Tuning a minibinder against a Clostridium TIR domain

The target is a TIR domain-containing protein from an unclassified Clostridium: MIDIFLSYSSYDKFNINIMDDNLSPLSSKYNIWYYDQNSKITMEEVLEKLNYTDLFILVVSNYSLNSKYVQKEIDHAIQLTKEGQIRGLYSILIDKSIDISSDDRLPNYLKEKIFSVNSSVEISKIIEWIARDY

The starting design is an 86-residue minibinder: SRTKIEILELIAELFKQFFAKLEQIIKKALEELGGGENVDDITDMIVGPLIDEGFKIFSELKKMPKDKLQKVYEILAKLVSAFVSQ

Computed backbone of the complex, before any changes:
Amino acid sequence: MIDIFLSYSSYDKFNINIMDDNLSPLSSKYNIWYYDQNSKITMEEVLEKLNYTDLFILVVSNYSLNSKYVQKEIDHAIQLTKEGQIRGLYSILIDKSIDISSDDRLPNYLKEKIFSVNSSVEISKIIEWIARDY
Amino acid sequence: SRTKIEILELIAELFKQFFAKLEQIIKKALEELGGGENVDDITDMIVGPLIDEGFKIFSELKKMPKDKLQKVYEILAKLVSAFVSQ
């Protein structure tokens, strides 16, 4: 069982919902965690979930890059990767207007393994592709 | 012609543009009222629940047949365009 933390801005929850309606039932090998409801889940609970995460995957948009909540998740995920707890850091770009290579809001750790999608349904396919190697 | 998923992607973008403009308006109003170091936190406290309500509406829209959803998109696009242009 591979535990995947999917980080995204609450503004992008509409995209995640479209993805979720189209998830394959064959994802039983992977446990995908969604933390978009800040009013119901404390940062302490989010950080605890990250402690059991194998893969950290960021959904990249102008909204997530400007989110203080998402930035805290990124910072913790990077620390856990340096400590050997998180096995991979990945980015899935959903906003075609962003030039990732030149965008200083994204730490270099998340620029090394980037995927781009043309629709929200592709997000889950990329997650499965990533997880396949683990 | 568009698929239902393509129409939903367009509607999702309209919702995001609406809330981004709303956030901008609320932040500007709070800054004009004296601002302070808590403008971002207060803005998030107002906008967060509104996004949650928007998501409930979006979830109901997903239940519509494609042709009806296309008409809803056309109406929303005009309304959001007018709102964002202010």
């Amino acid at each position: 069982m591979i535990d995947i933390f999917l980080s995204y801005s609450s503004y992008d929850k509409f995209n995640i919902n479209i993805m979720d309606d189209n998830l394959s039932p064959l994802s039983s090998k992977y446990n995908i965690w969604y933390y978009d409801q800040n009013s119901k889940i404390t940062m302490e609970e989010v950080l605890e979930k990250l402690n059991y995460t194998d893969l950290f995957i960021l959904v990249v948009s102008n909204y997530s890059l400007n989110s203080k909540y998402v930035q805290k998740e990124i910072d913790h995920a990077i620390q856990l990767t340096k400590e050997g707890q998180i096995r991979g850091l990945y980015s899935i770009l959903i906003d075609k207007s962003i030039d990732i290579s030149s965008d200083d809001r994204l730490p270099n750790y998340l620029k090394e393994k980037i995927f781009s999608v043309n629709s929200s349904v592709e997000i889950s396919k990329i997650i499965e592709w990533i997880a396949r190697d683990y | 012609s568009r698929t239902k998923i393509e129409i939903l992607e367009l509607i999702a973008e309209l919702f995001k543009q609406f809330f981004a403009k709303l956030e901008q308006i609320i932040k500007k109003a709070l800054e004009e009222l004296g601002g302070g170091e808590n403008v971002d936190d207060i803005t998030d406290m107002i906008v967060g629940p509104l996004i949650d309500e928007g998501f409930k509406i979006f979830s109901e829209l997903k239940k519509m047949p494609k042709d009806k959803l296309q008409k809803v998109y056309e109406i929303l696009a005009k309304l959001v365009s007018a709102f964002v242009s202010q």

The site centers on target residues Y11, F14 and I18, flanked by the charged K13 and D21 and by a loop carrying S119 and S120. Two binder helices lie across it. All structures and binding effects here come from computation, not measurement. Each mutant is built on the running best and compared with it.

The first mutant is E9P/F15R. Binder E9 hydrogen-bonds to target S120, and F15 rests on target F14. Is the pair predicted to strengthen or weaken the complex?

Result: It weakens it greatly, leaving no reliable pose. Proline cannot make glutamate's hydrogen bonds and arginine puts charge against an aromatic ring, so either could be responsible.

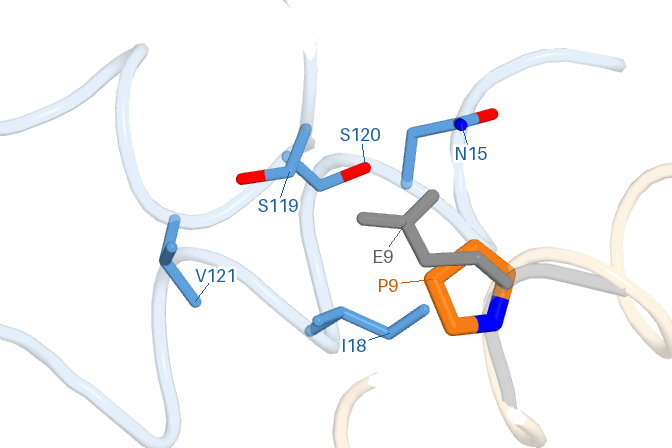
E9P laid onto the earlier pose near target I18, S119 and S120, with the old side chain gray, the new one orange and target residues blue. The close-ups each come from a single predicted structure, whose polar contacts are dashed; only those that persist from model to model count as bonds in the text.

In K16L/I51L, the outgoing lysine forms a salt bridge with target D12 and a hydrogen bond with N15, while the isoleucine touches target Y11. Is this mutant predicted to bind worse than the running best?

Result: Yes, far worse. L51 reaches target Y11 and F14, but L16 keeps only target Y63. Losing those polar contacts without adequate replacement may be the cost.

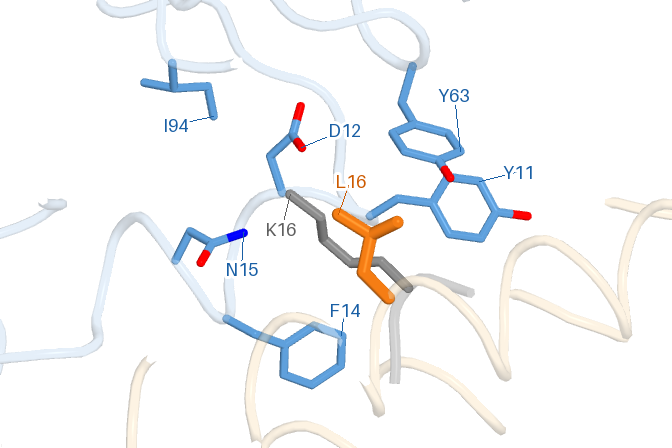
K16L beside target D12, N15 and Y63.

E9K/D40E reverses the charge facing target S120 and lengthens an aspartate paired with target K68. Would you expect it to loosen the binder's hold?

Result: Yes, the predicted hold is far looser, and the binder cannot be placed reliably. D40E is conservative, so suspicion falls on lysine, which cannot accept hydrogen bonds as E9 does.

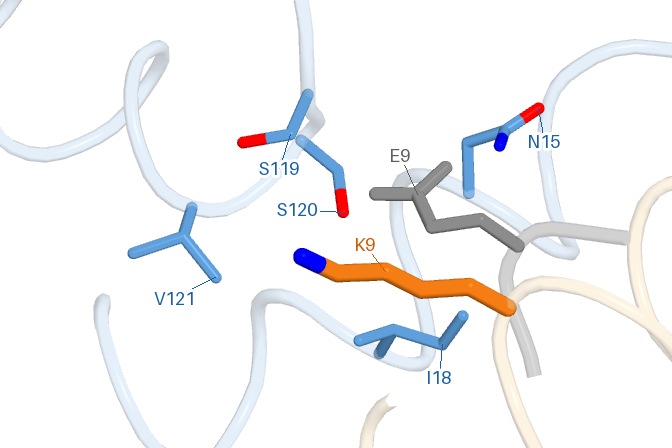
E9K near target S119 and S120.

F15W/F19A changes two phenylalanines that touch target F14, with F19 also meeting target Y11. Does it weaken or strengthen predicted binding?

Result: It weakens it. W15 still meets target F14, but A19 keeps only Y11. The larger ring apparently fails to make up for the missing one.

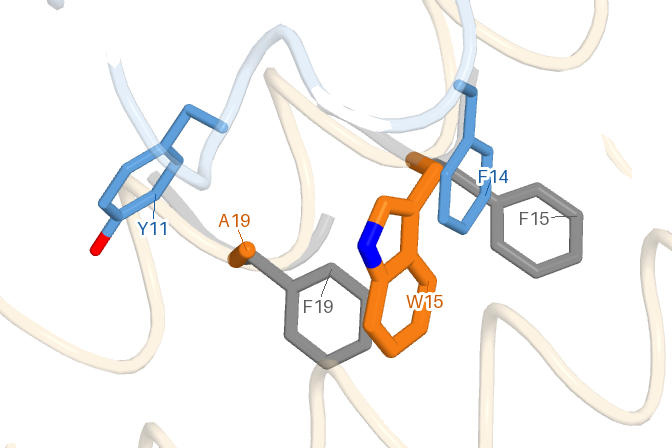
F19A and F15W against target Y11 and F14.

L8A/E9R replaces a leucine that grazes target I18 and the glutamate bonded to target S120. Does the modelled complex get stronger or weaker?

Result: Much weaker. A8 makes no lasting contact, and R9 merely brushes target S119. Losing the S120 hydrogen bonds is a likely cause.

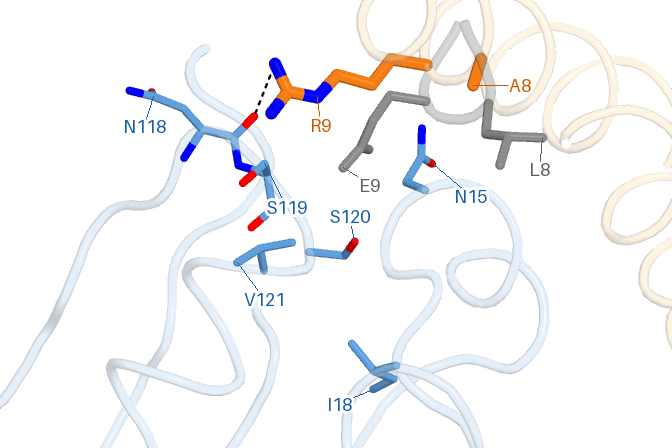
E9R and L8A near target I18, S119 and S120.

In I5Q/F58Y, the old isoleucine touches target V121 and the old phenylalanine lies on target F14 and I18. Is predicted binding worse than for the running best?

Result: Yes, it is worse. Both new residues keep those partners, so the contacts offer little explanation. The tyrosine hydroxyl may sit poorly on this greasy patch.

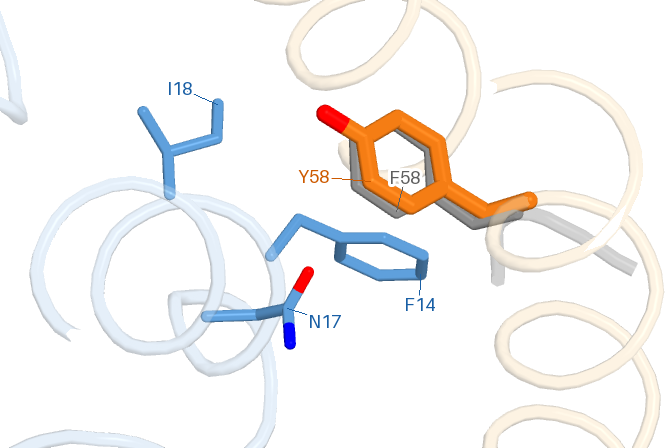
F58Y beside target F14, N17 and I18.

E9K/K16Y changes the binder residues bonded to target S120 and target D12. Should we expect a looser hold?

Result: Yes, a far looser one is predicted, with no dependable pose. Neither replacement can reproduce the old polar contacts, and their effects cannot be separated.

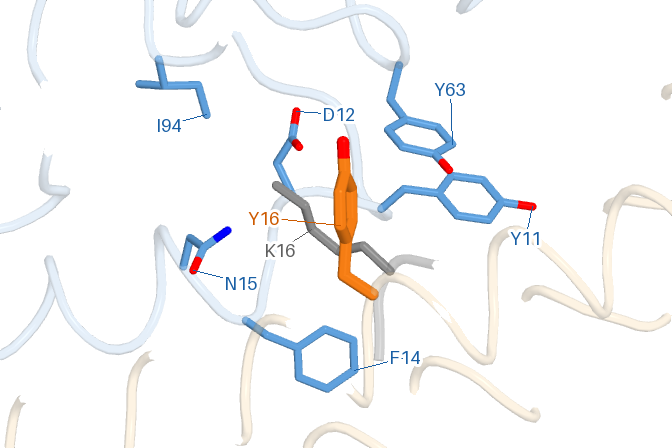
K16Y near target D12, N15 and Y63.

D40T/F58N swaps out the partner of target K68 and the ring covering target F14 and I18. Is binding predicted to weaken or strengthen?

Result: It weakens sharply, and no trustworthy pose emerges. Threonine cannot form the salt bridge, and small, polar asparagine is probably poor cover for a hydrophobic surface.

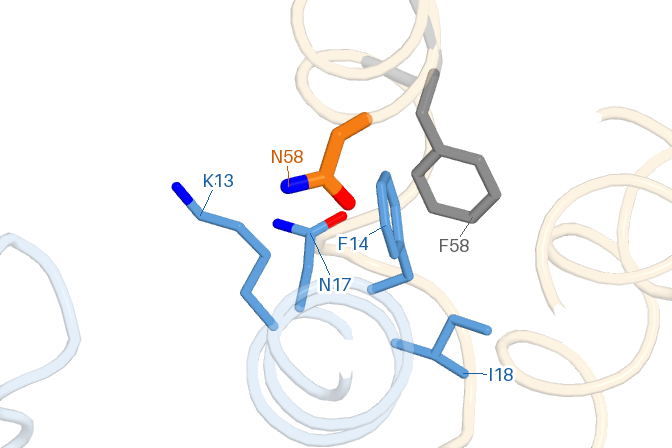
F58N laid onto the earlier pose beside target F14 and I18.

I5Q/I25V alters the residue touching target V121 and trims one with no lasting target contact. Does it strengthen or weaken the predicted complex?

Result: It strengthens it, and both mutations join the running best. Q5 still touches target V121, V25 stays off the interface, and binder A12 and F58 pick up target F14 and N17, respectively. The gain may reflect subtle reseating. It also hints that F58Y caused the earlier loss with I5Q.

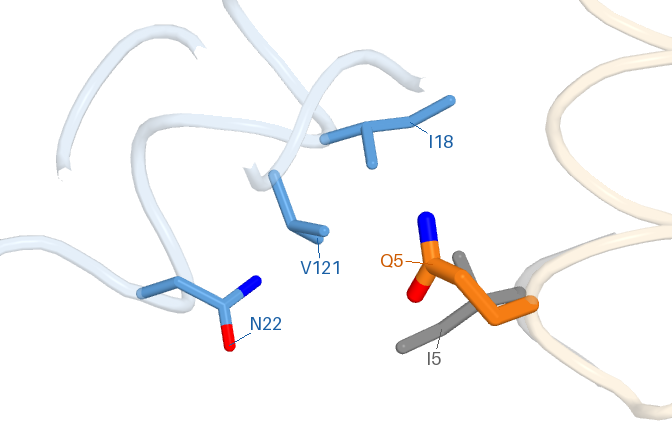
I5Q near target I18 and V121.

L8F/K16E enlarges the residue grazing target I18 and reverses the charge paired with target D12. Is it predicted to bind worse than the running best?

Result: Yes, far worse. F8 only brushes target N17, while E16 keeps a hydrogen bond to target N15 but sits close to D12. Repulsion between the acids is a plausible cause.

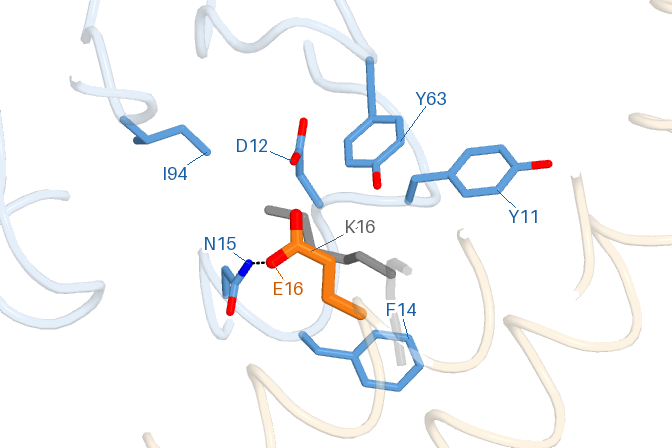
K16E beside target D12 and N15.

L8A/F19A shrinks the side chains at target I18 and at target Y11 and F14. Would you expect the hold to loosen?

Result: Yes, it loosens greatly in the prediction. A8 still grazes target I18, but A19 again loses target F14. Both F19A mutants fare poorly, suggesting that this ring matters.

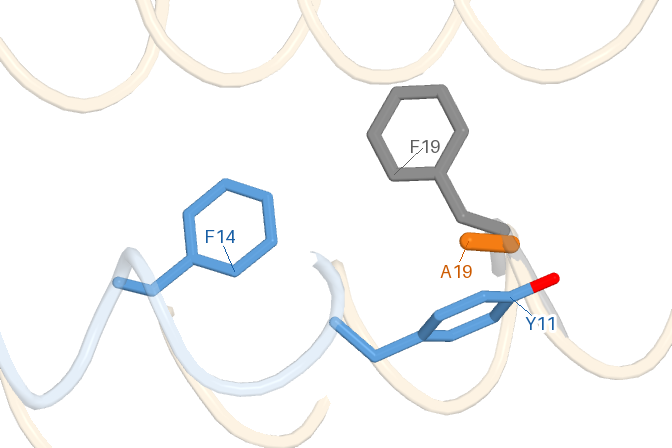
F19A facing target Y11 and F14.

In G48L/F55Y, the glycine's backbone hydrogen-bonds to target N38, and the phenylalanine lies against target K13 and N17. Does predicted binding weaken or strengthen?

Result: It strengthens, and both mutations are carried forward. L48 lightly touches target S10 and Q37, and Y55 keeps the old partners. Binder D52 now meets target Q37 and no longer sits near the like-charged target D36. That relief may help, as may leucine's greater helix preference.

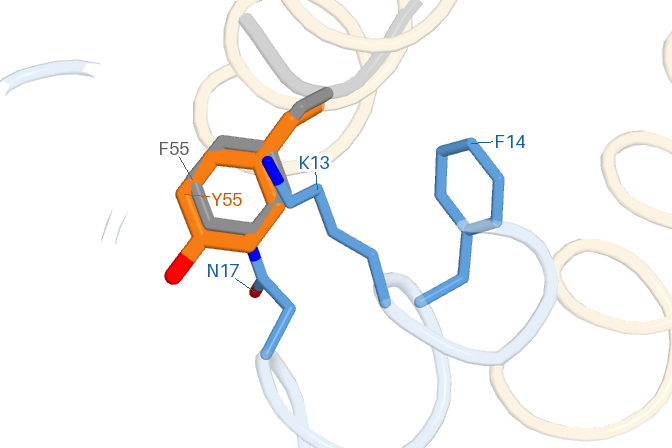
F55Y beside target K13, F14 and N17.

E23Q/L48F neutralizes a residue touching target Y11 and enlarges the one brushing target S10 and Q37. Is the complex predicted to strengthen or weaken?

Result: Neither, so the running best stands. Q23 keeps target Y11, and F48 spreads over target S10, Y11, Q37 and Y69. Losses elsewhere, including binder K62's hydrogen bond to target N17, may offset the added coverage.

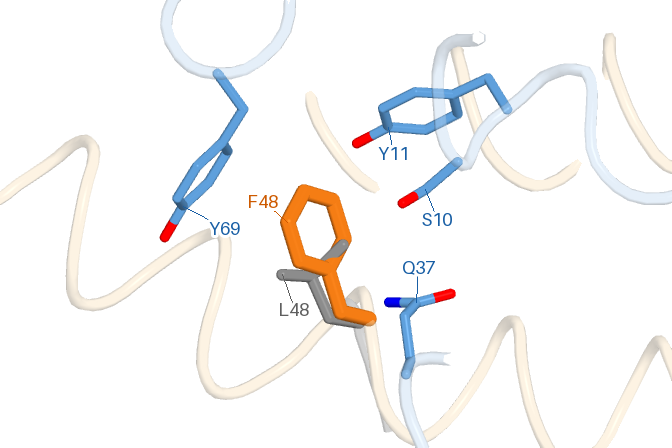
L48F among target S10, Y11, Q37 and Y69.

K16R/F19R puts arginine in place of the lysine paired with target D12 and the ring on target Y11 and F14. Is the mutant predicted to be worse than the running best?

Result: Yes, far worse. R16 touches target N15 but loses the salt bridge. R19 hydrogen-bonds to target Y11's backbone and to Y63, yet leaves F14. The new bonds seem a poor trade for aromatic contact.

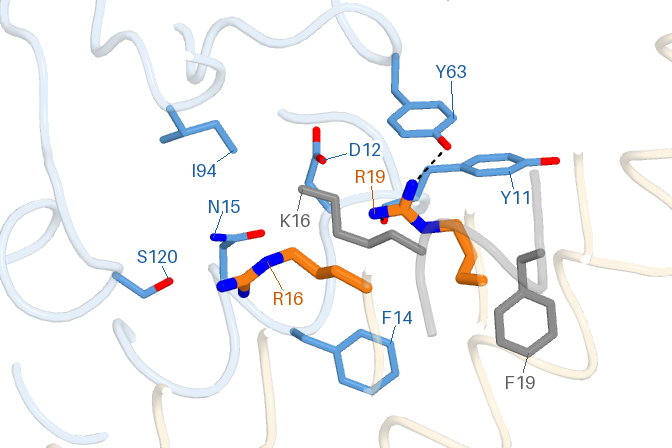
K16R and F19R near target Y11, D12, F14 and Y63.

K16R/D44N again changes target D12's partner, and neutralizes an aspartate now paired with target K68. Would you expect a looser hold?

Result: No, the predicted hold is about the same, and neither mutation is kept. R16 bridges target D12 and D95, while N44 loses K68 and just grazes target Q37. Arginine can be tolerated at 16, which points toward F19R in the previous mutant.

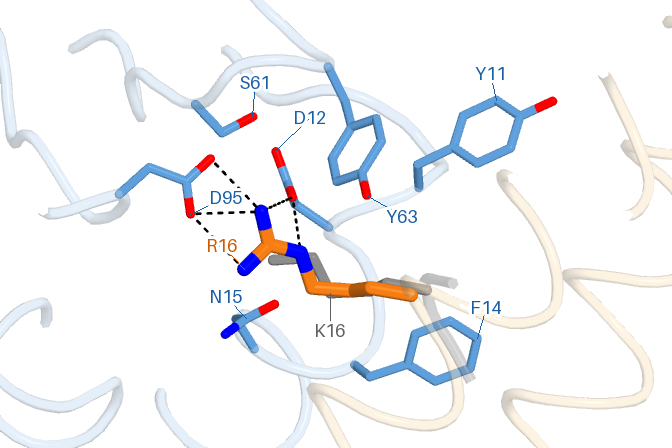
K16R near target D12, Y63 and D95.

K16L/E23H replaces the lysine bonded to target D12 and N15 and the glutamate against target Y11. Does modelled binding weaken or strengthen?

Result: It weakens greatly. H23 hydrogen-bonds to target Y11, but L16 makes only glancing contacts, and binder E9 loses its bonds to target S120. Leucine again seems a poor fit for this partly polar spot.

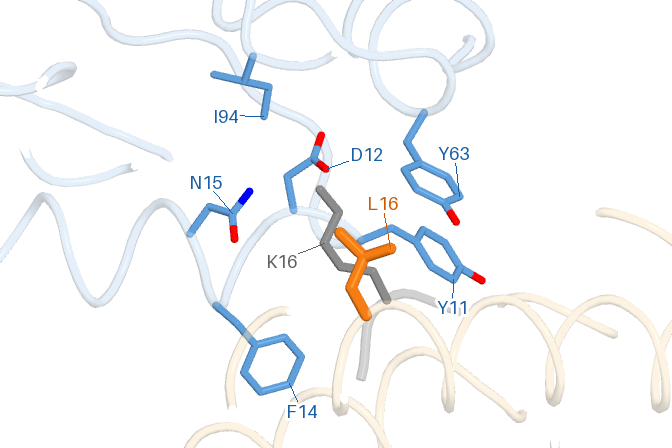
K16L near target Y11, D12, F14 and N15.

L8K/E9R puts positive charges where the binder grazes target I18 and bonds to target S120. Is the predicted complex stronger or weaker?

Result: Far weaker. K8 gains a salt bridge with target D21, but R9 only leans on target V121. Once more, a basic residue seems unable to stand in for E9.

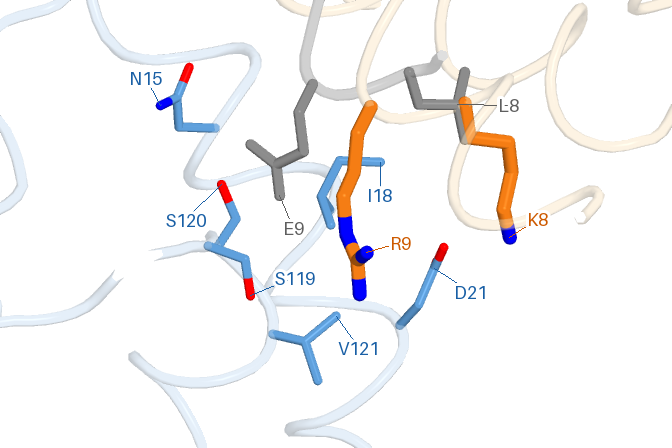
E9R and L8K near target D21, S120 and V121.

K16A/E23P removes the lysine bonded to target D12 and N15 and puts proline where glutamate meets target Y11. Is it predicted to bind worse than the running best?

Result: No, it is better, and both mutations are kept. The pose shifts: A16 only brushes target F14, N15 and S120, while P23 sits against target Y11 and Y63. Binder E9 moves to target V121, and binder A12 and E13 reach target I18 and S119, respectively. A small residue at 16 and a proline in the helix may together allow a different fit, but neither is tested alone.

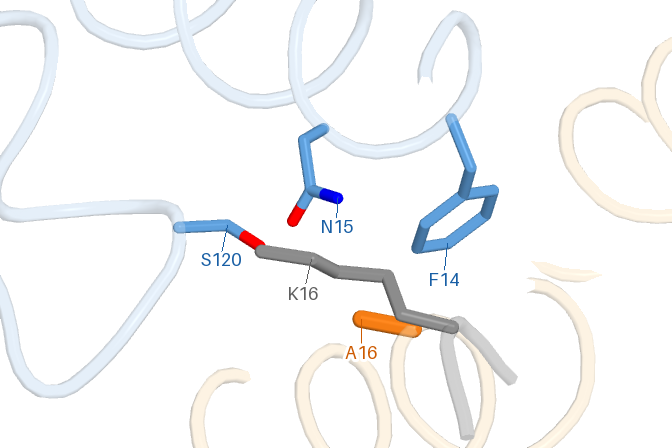
K16A near target F14, N15 and S120, with the old binder laid onto the new pose.

This mutant is the overall best. It carries I5Q/K16A/E23P/I25V/G48L/F55Y, has a confidently modelled interface, and is predicted to bind far better than the start: SRTKQEILELIAELFAQFFAKLPQVIKKALEELGGGENVDDITDMIVLPLIDEGYKIFSELKKMPKDKLQKVYEILAKLVSAFVSQ

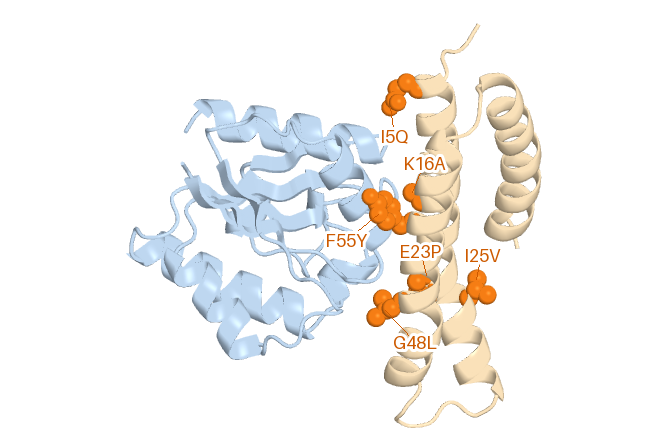
The whole final complex, with the target pale blue, the binder pale orange and side chains that differ from the start as orange spheres.

So what does this target want? The predictions favor hydrophobic cover over target F14 and I18, supplied by binder F15, F19, I51 and F58. Around target Y11, they favor the nonpolar P23, V47, L48 and I51, with a hydrogen bond from D44. Polar partners line the rim: binder D52 pairs with target K13, Y55 and K62 engage target D21, and Q24 bonds to target Y63. Glutamate suits the target's S120 loop, where binder E9 makes the hydrogen bonds at first and E13 bonds to the backbone in the final pose.

Binder position 16 depends on context. Lysine or arginine can pair with target D12 in the earlier pose, while alanine works alongside P23 in the shifted one. The predictions disfavor leucine, tyrosine or glutamate at 16, proline or basic residues at 9, alanine or arginine at 19, and tyrosine or asparagine at 58. Since every mutation comes with a partner, these preferences remain inferences.